Client: My target is a DUF4286 family protein from Nonomuraea: MTKRPGVMVAMFDIPDSLDEEFNTWYEEEHIPEKIGRVPGFLSARRYKALDGRPNYLCIYELEDVSVVDNPDYQQNYRNGTVTTERMKAKAKTFYRNVYVQIHEAANGLPLPE

My starting antibody Fv is: VH: EVQLVQSGAEVKKPGESLKISCKGSGYTFTDDWMHWVRQAPGQRLEWMGSIYVYSGDPAYNQKFKDRFVFSLDTSVSTAYLQISSLKAEDTAVYYCARNDGPALDYWGQGTTVTVSS VL: DIQMTQSPSSVSASVGDRVTITCSASQGINGYLNWYQQKPGKAPKLLIYHASYLESGVPSRFSGSGSGTDFTLTISSLQPEDFATYYCQYFEPEISTFGGGTKLEIK

Computed backbone of the complex, before any changes:
């Protein structure tokens, strides 16, 4: 069966005074709940906006976009830890979606892991 | 200690306007959302909307987007609810409440508004 | 919009009784459901958040359960101070809906 690689994209607006707590939670708890725990989450890359809002972006590379239908992923997404639900409720979620890859071009460098 | 202190009771006539204040203390005011909840006499709680205090972006329950305006003065840690063109049906207790997580954990004492001829 | 249906609308019970109050959402709400207690003339008090987490300082006789669209609040042994109105709430920061309330009265 042909795999359908893609990404999951999430963008958040976080008050500046919460940056440290948000980044610690994201990197030490939120990403590890997926990377290494849910098969098919290949990598996570986090970005901070140079200017403006939303100020945070996370892109997960997916082996196959069907990984978001995995029951363990869905359970974690719906029933986060106390810290996860606190962060999600304080943030302004700007955007979250899953995209299937429809084209790829590369300059010969290894793709990020 | 977290506290939300609202302005006092109001008695108004139809067609007038009012502005309710909600002053927060004991926390970083811009870290949380502020919510407004209405309760008419003998009726259920009614969520009116919220405001993202950091940027001042409101989200209104569609029922309340017409005559109800949320605003802030973050220099004095205060949220405001403005009601214009008051109607008798606006008679209610109005609460402010904040969320430091997925629920409204602290509430103001409520502001009673009476609109009568 | 998500509608919240709470039942019963009222219940009479005695001190020591076990009471269960239910709340149904018109569609799945991902466990984003809170429970509040309100006494006459007072602001609501948070009891349970995200379906089943007990708020700090709330007695352990209160518990919440459920998933999908159906949720319950249970009081395992009623105390005199528990006679109040109880509300469920679907909650997200930008959208929320309260249930119609359940009045718990002394029998």

How does it sit?

Consultant: All the structures and outcomes here are computed, not measured. H: and L: mark the heavy and light chains, each numbered sequentially; target residues have no prefix.

The heavy chain covers D13 to L18 and R86 to K92, with salt bridges from H:D32 to K90, H:D57 to K92, and H:D100 to R86 and K90. The light chain meets the helical residues V82, E85, K88 and A89. This design is our initial parent sequence, the running best against which each step is compared.

Client: The first step makes H:Y52G, L:Y32W and L:Y49N. H:Y52 lies against D13, P15 and K92, L:Y32 hydrogen-bonds to K88, and L:Y49 grazes V82. What happens?

Consultant: It scores far below the parent sequence, with no reliable placement. Glycine removes a whole packing ring, a plausible cause, though the substitutions cannot be separated.

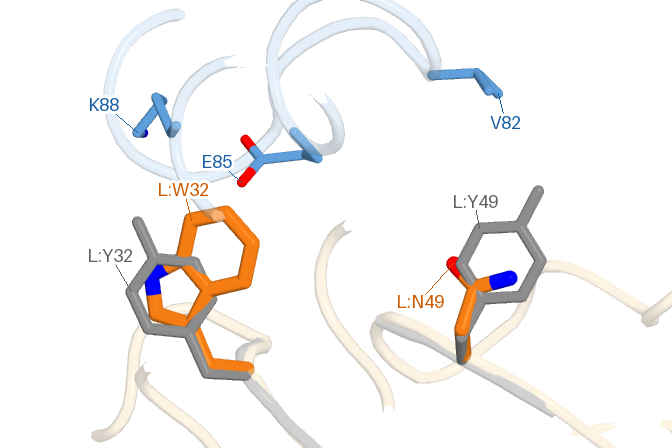
L:Y32W and L:Y49N near V82, E85 and K88, with old side chains gray, new ones orange and target residues blue. Dashes in these pictures mark polar contacts in a single prediction; some don't hold up in repeat predictions, and the text doesn't count them.

Client: What about H:D57Q and L:Y32N, where the old residues pair with K92 and K88?

Consultant: The variant comes out far behind in the prediction. Its contacts are uncertain, but glutamine cannot form the salt bridge, and asparagine may fall short of K88.

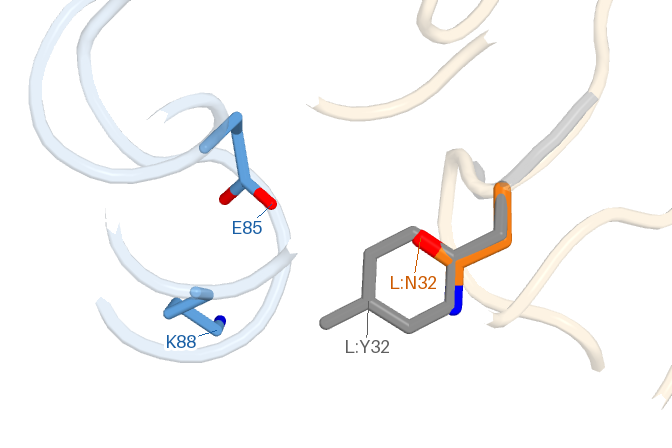
L:Y32N beside E85 and K88.

Client: Next are H:W33D, H:G101V and L:N30D. H:W33 rests on K90 and K92, H:G101 skims R86, A89 and K90, and L:N30 touches R78.

Consultant: They are expected to hurt badly, and no clear pose emerges. An acid near lysines probably cannot replace tryptophan's broad surface or its hydrogen bond to the K90 backbone.

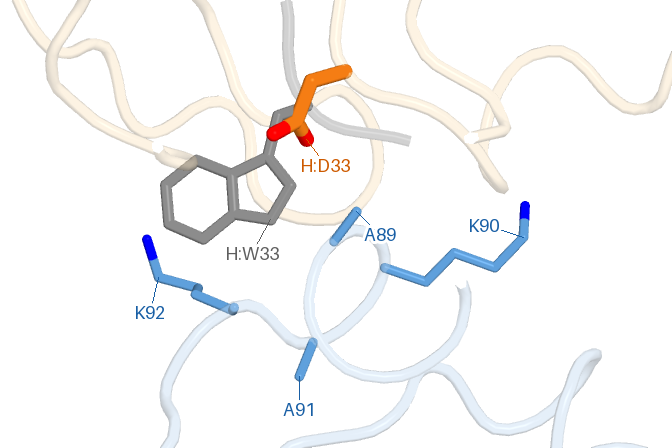
H:W33D with A89, K90, A91 and K92.

Client: And H:Y54V, H:P102R and L:Y32K? H:Y54 contacts P15, D16 and R53, H:P102 meets E85 and A89, and L:Y32 bonds to K88.

Consultant: This set underperforms severely in silico. There is no dependable structure, but two added positive charges may suit this lysine-rich surface poorly.

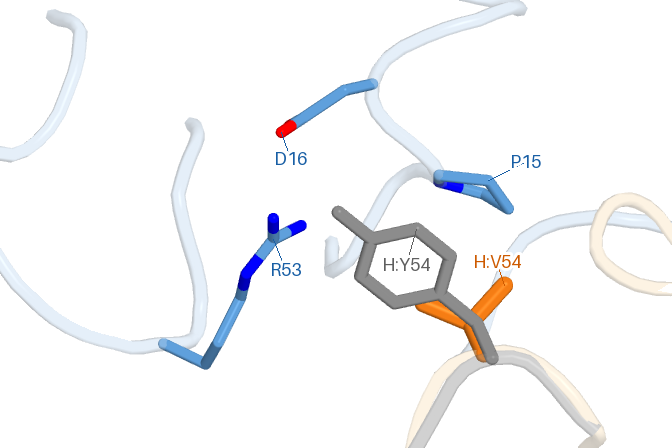
H:Y54V near P15, D16 and R53.

Client: H:Y52H and H:Y54H change both tyrosines over P15, while L:H50R replaces a hydrogen-bond partner of E85. How do they fare?

Consultant: By the model, binding is much less likely, and the placement is unresolved. Histidine's smaller, more polar ring may cover the proline less well.

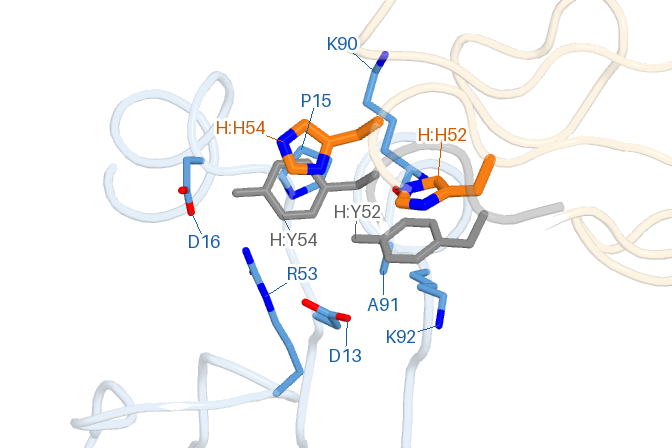
H:Y52H and H:Y54H around D13, P15, D16 and K92.

Client: H:D31W comes with H:W33R. H:D31 bonds to S17 and touches L18; H:W33 lies along K90 and K92.

Consultant: The pair scores far lower, without a credible pose. Arginine could repel those lysines, and tryptophan could crowd S17.

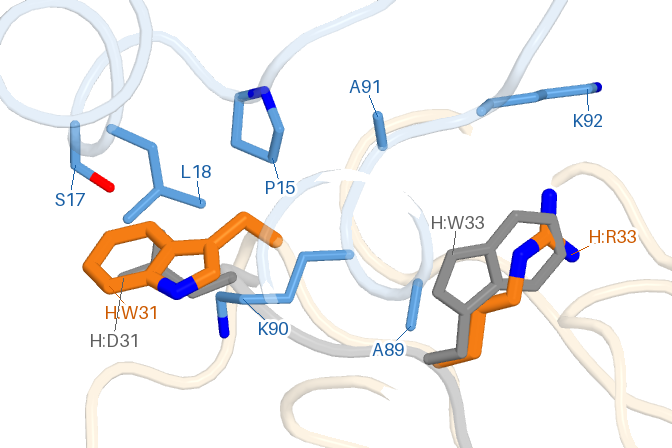
H:D31W and H:W33R near S17, L18, K90 and K92.

Client: What of H:N99Y, L:Y53A and L:P93W? H:N99 bonds to the A89 backbone, L:Y53 covers V82, and L:P93 touches A89.

Consultant: The prediction puts them far behind and leaves the contacts unclear. Two large rings may not fit around A89, while alanine offers V82 little surface.

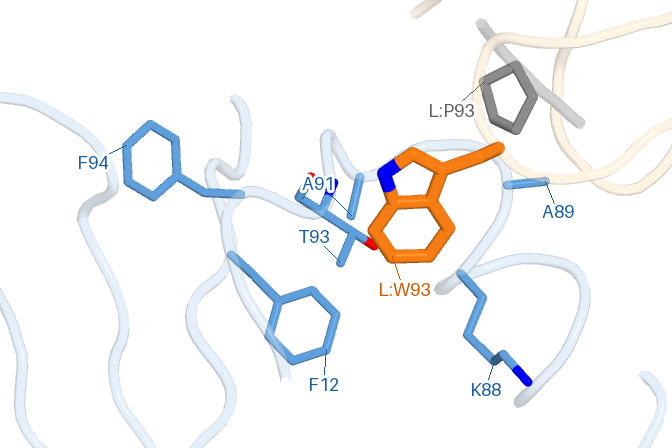
L:P93W near K88, A89 and A91.

Client: Then H:P102K and L:Y49F? The proline sits against E85 and A89, and the framework tyrosine brushes V82.

Consultant: They underperform heavily in silico, with no settled pose. Losing the proline may loosen CDR-H3, and lysine brings a like charge near R86.

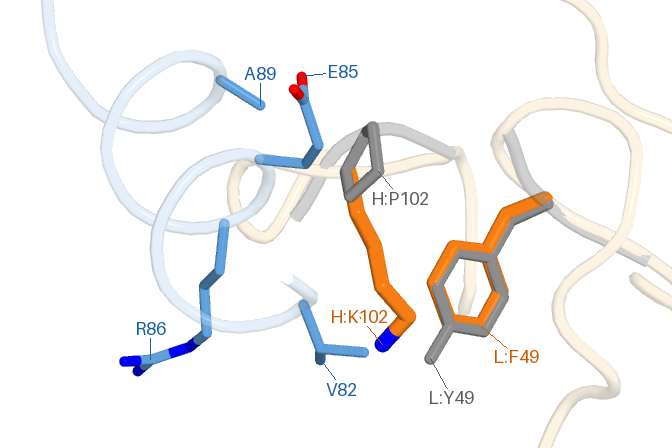
H:P102K and L:Y49F with V82, E85, R86 and A89.

Client: How about L:H50Y and L:E55Q? L:H50 touches and hydrogen-bonds to E85; L:E55 has no lasting target contact.

Consultant: This variant comes out ahead in the prediction, and both substitutions enter the parent sequence. L:Y50 still rests on E85 and bonds to the G80 backbone, while L:Y32 gains packing and a hydrogen bond with E85. The two tyrosines seem to enclose that glutamate better, though L:E55Q may contribute.

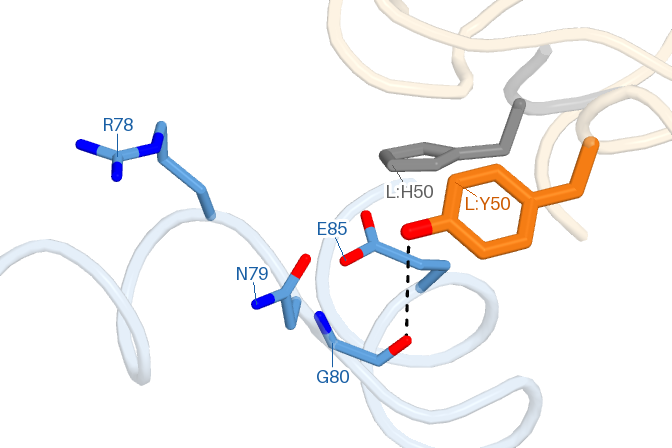
L:H50Y among R78, N79, G80 and E85.

Client: H:D31F and H:Y54L alter the contacts with S17 and L18, and with P15, D16 and R53. What follows?

Consultant: They score far below the new parent sequence and cannot be placed reliably. Neither new side chain can hydrogen-bond, which may matter along this polar edge.

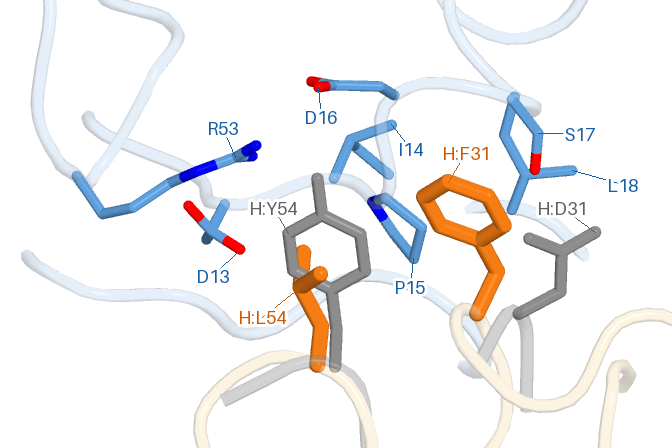
H:D31F and H:Y54L near P15, D16, S17 and L18.

Client: Now H:Y54G, L:Y50H and L:P93F, whose old residues lie on P15, E85 and A89 respectively?

Consultant: The model finds this variant much less likely to bind and gives no firm pose. Besides undoing an earlier substitution, it probably uncovers P15 and crowds A89.

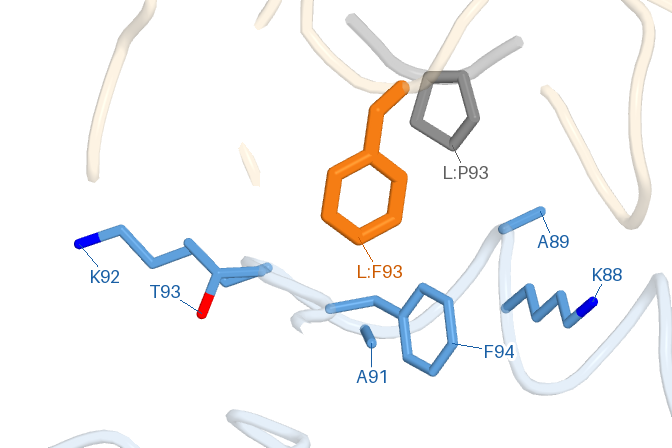
L:P93F beside K88, A89, A91 and K92.

Client: Take H:Y52F, L:Y50H and L:S52D. H:Y52 bonds to the side chain and backbone of D13, L:Y50 bonds to G80, and L:S52 makes no stable contact.

Consultant: Together they are expected to hurt. H:F52 keeps the packing on D13, P15 and K92, but the hydrogen bonds to D13 and G80 disappear. Either loss, or the added charge, could be responsible.

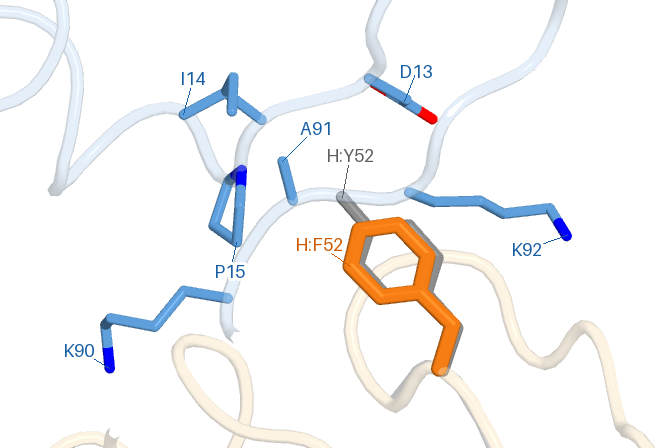
H:Y52F with D13, P15 and K92.

Client: And H:Y52W with L:Y50H, replacing those same partners of D13 and G80?

Consultant: That scores about level, so the parent sequence stays. H:W52 loses the D13 bonds but adds packing on I14 and a bond to the K90 backbone. The light chain loses the G80 bond and L:Y32's packing on E85. A gain on one chain may offset a loss on the other.

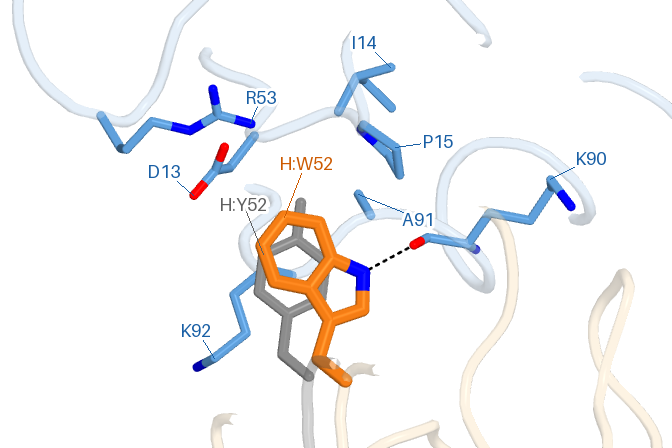
H:Y52W near D13, I14, P15 and K90.

Client: What do H:P102V and L:P93F do? These prolines touch E85 and A89 respectively.

Consultant: They fall far behind in the prediction, with no trustworthy contacts. The prolines may hold both CDR3 loops in shape against the helix.

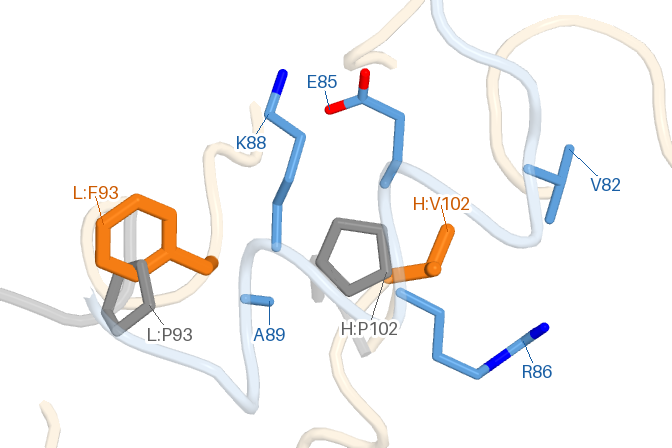
H:P102V and L:P93F around E85, R86, K88 and A89.

Client: Consider H:D31N, H:Y52W and L:I95R. H:D31 contacts S17 and L18, H:Y52 contacts D13, P15 and K92, and L:I95 has no consistent target partner.

Consultant: This combination outperforms the parent sequence in silico, and all three carry forward. H:N31 keeps the S17 bond and adds one to the L18 backbone, and H:T30 now bonds to S17. H:W52 again reaches I14 and the K90 backbone, this time with L:Y50 retained.

These gains apparently outweigh losing H:Y54's contacts with R53 and L:Y50's bond to G80. Contacts do not explain any effect of L:R95.

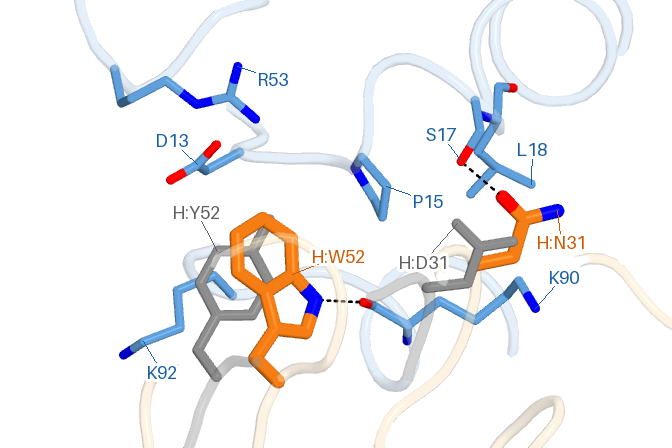
H:Y52W and H:D31N with D13, P15, S17, L18 and K90.

Client: What about H:Y54F and L:E94D? H:Y54 covers P15 and D16 and bonds to D16; L:E94 forms a salt bridge with K92.

Consultant: Predicted binding is about unchanged, and neither is kept. H:F54 preserves the packing, suggesting that the ring matters more than the hydroxyl. The shorter L:D94 loses K92, but H:D57 gains a salt bridge to it, perhaps compensating.

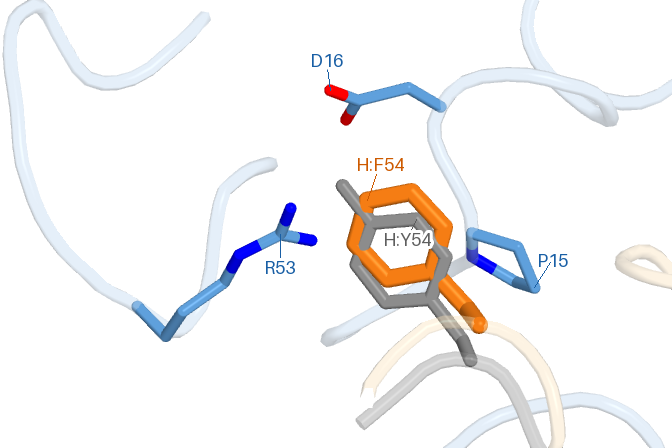
H:Y54F beside P15, D16 and R53.

Client: And H:G101P with H:P102A? Both old residues lightly touch R86 and A89, and the glycine also K90.

Consultant: They score far below the parent sequence, with no convincing pose. Such light contacts hardly explain that, so altered loop shape is the likelier cause.

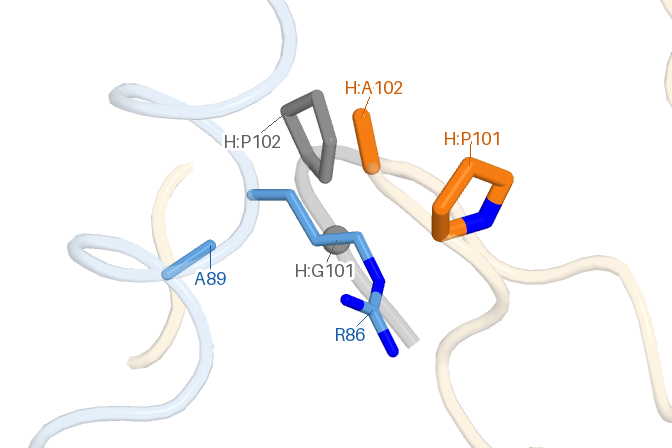
H:G101P and H:P102A near R86 and A89.

Client: Which design is best overall?

Consultant: The one carrying H:D31N, H:Y52W, L:H50Y, L:E55Q and L:I95R. It comes out far ahead of the start in the prediction, with moderate confidence in its interface: VH: EVQLVQSGAEVKKPGESLKISCKGSGYTFTNDWMHWVRQAPGQRLEWMGSIWVYSGDPAYNQKFKDRFVFSLDTSVSTAYLQISSLKAEDTAVYYCARNDGPALDYWGQGTTVTVSS VL: DIQMTQSPSSVSASVGDRVTITCSASQGINGYLNWYQQKPGKAPKLLIYYASYLQSGVPSRFSGSGSGTDFTLTISSLQPEDFATYYCQYFEPERSTFGGGTKLEIK

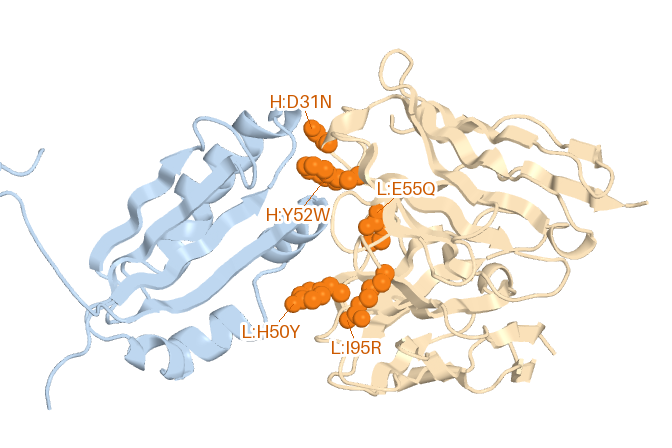
The whole complex, with the target pale blue, the binder pale orange and side chains changed from the start as orange spheres.

Client: So what does this target want from a binder?

Consultant: Substitutions always come in groups here, so individual roles are inferred. The predictions favor broad aromatic packing: H:W33 and H:W52 against K92, both bonding to the K90 backbone, tyrosine or phenylalanine at H:54 over P15, and L:Y32 and L:Y50 around E85. They also favor small hydrogen-bonding side chains, H:N31 at S17 and L18 and H:N99 at A89, and acids facing the basic patch: H:D32, H:D100 and a partner for K92.

They disfavor small or aliphatic replacements for those rings, charge at H:33, bulk at H:31 or L:93, and disturbing H:G101 and H:P102, which probably shape their loop despite touching little.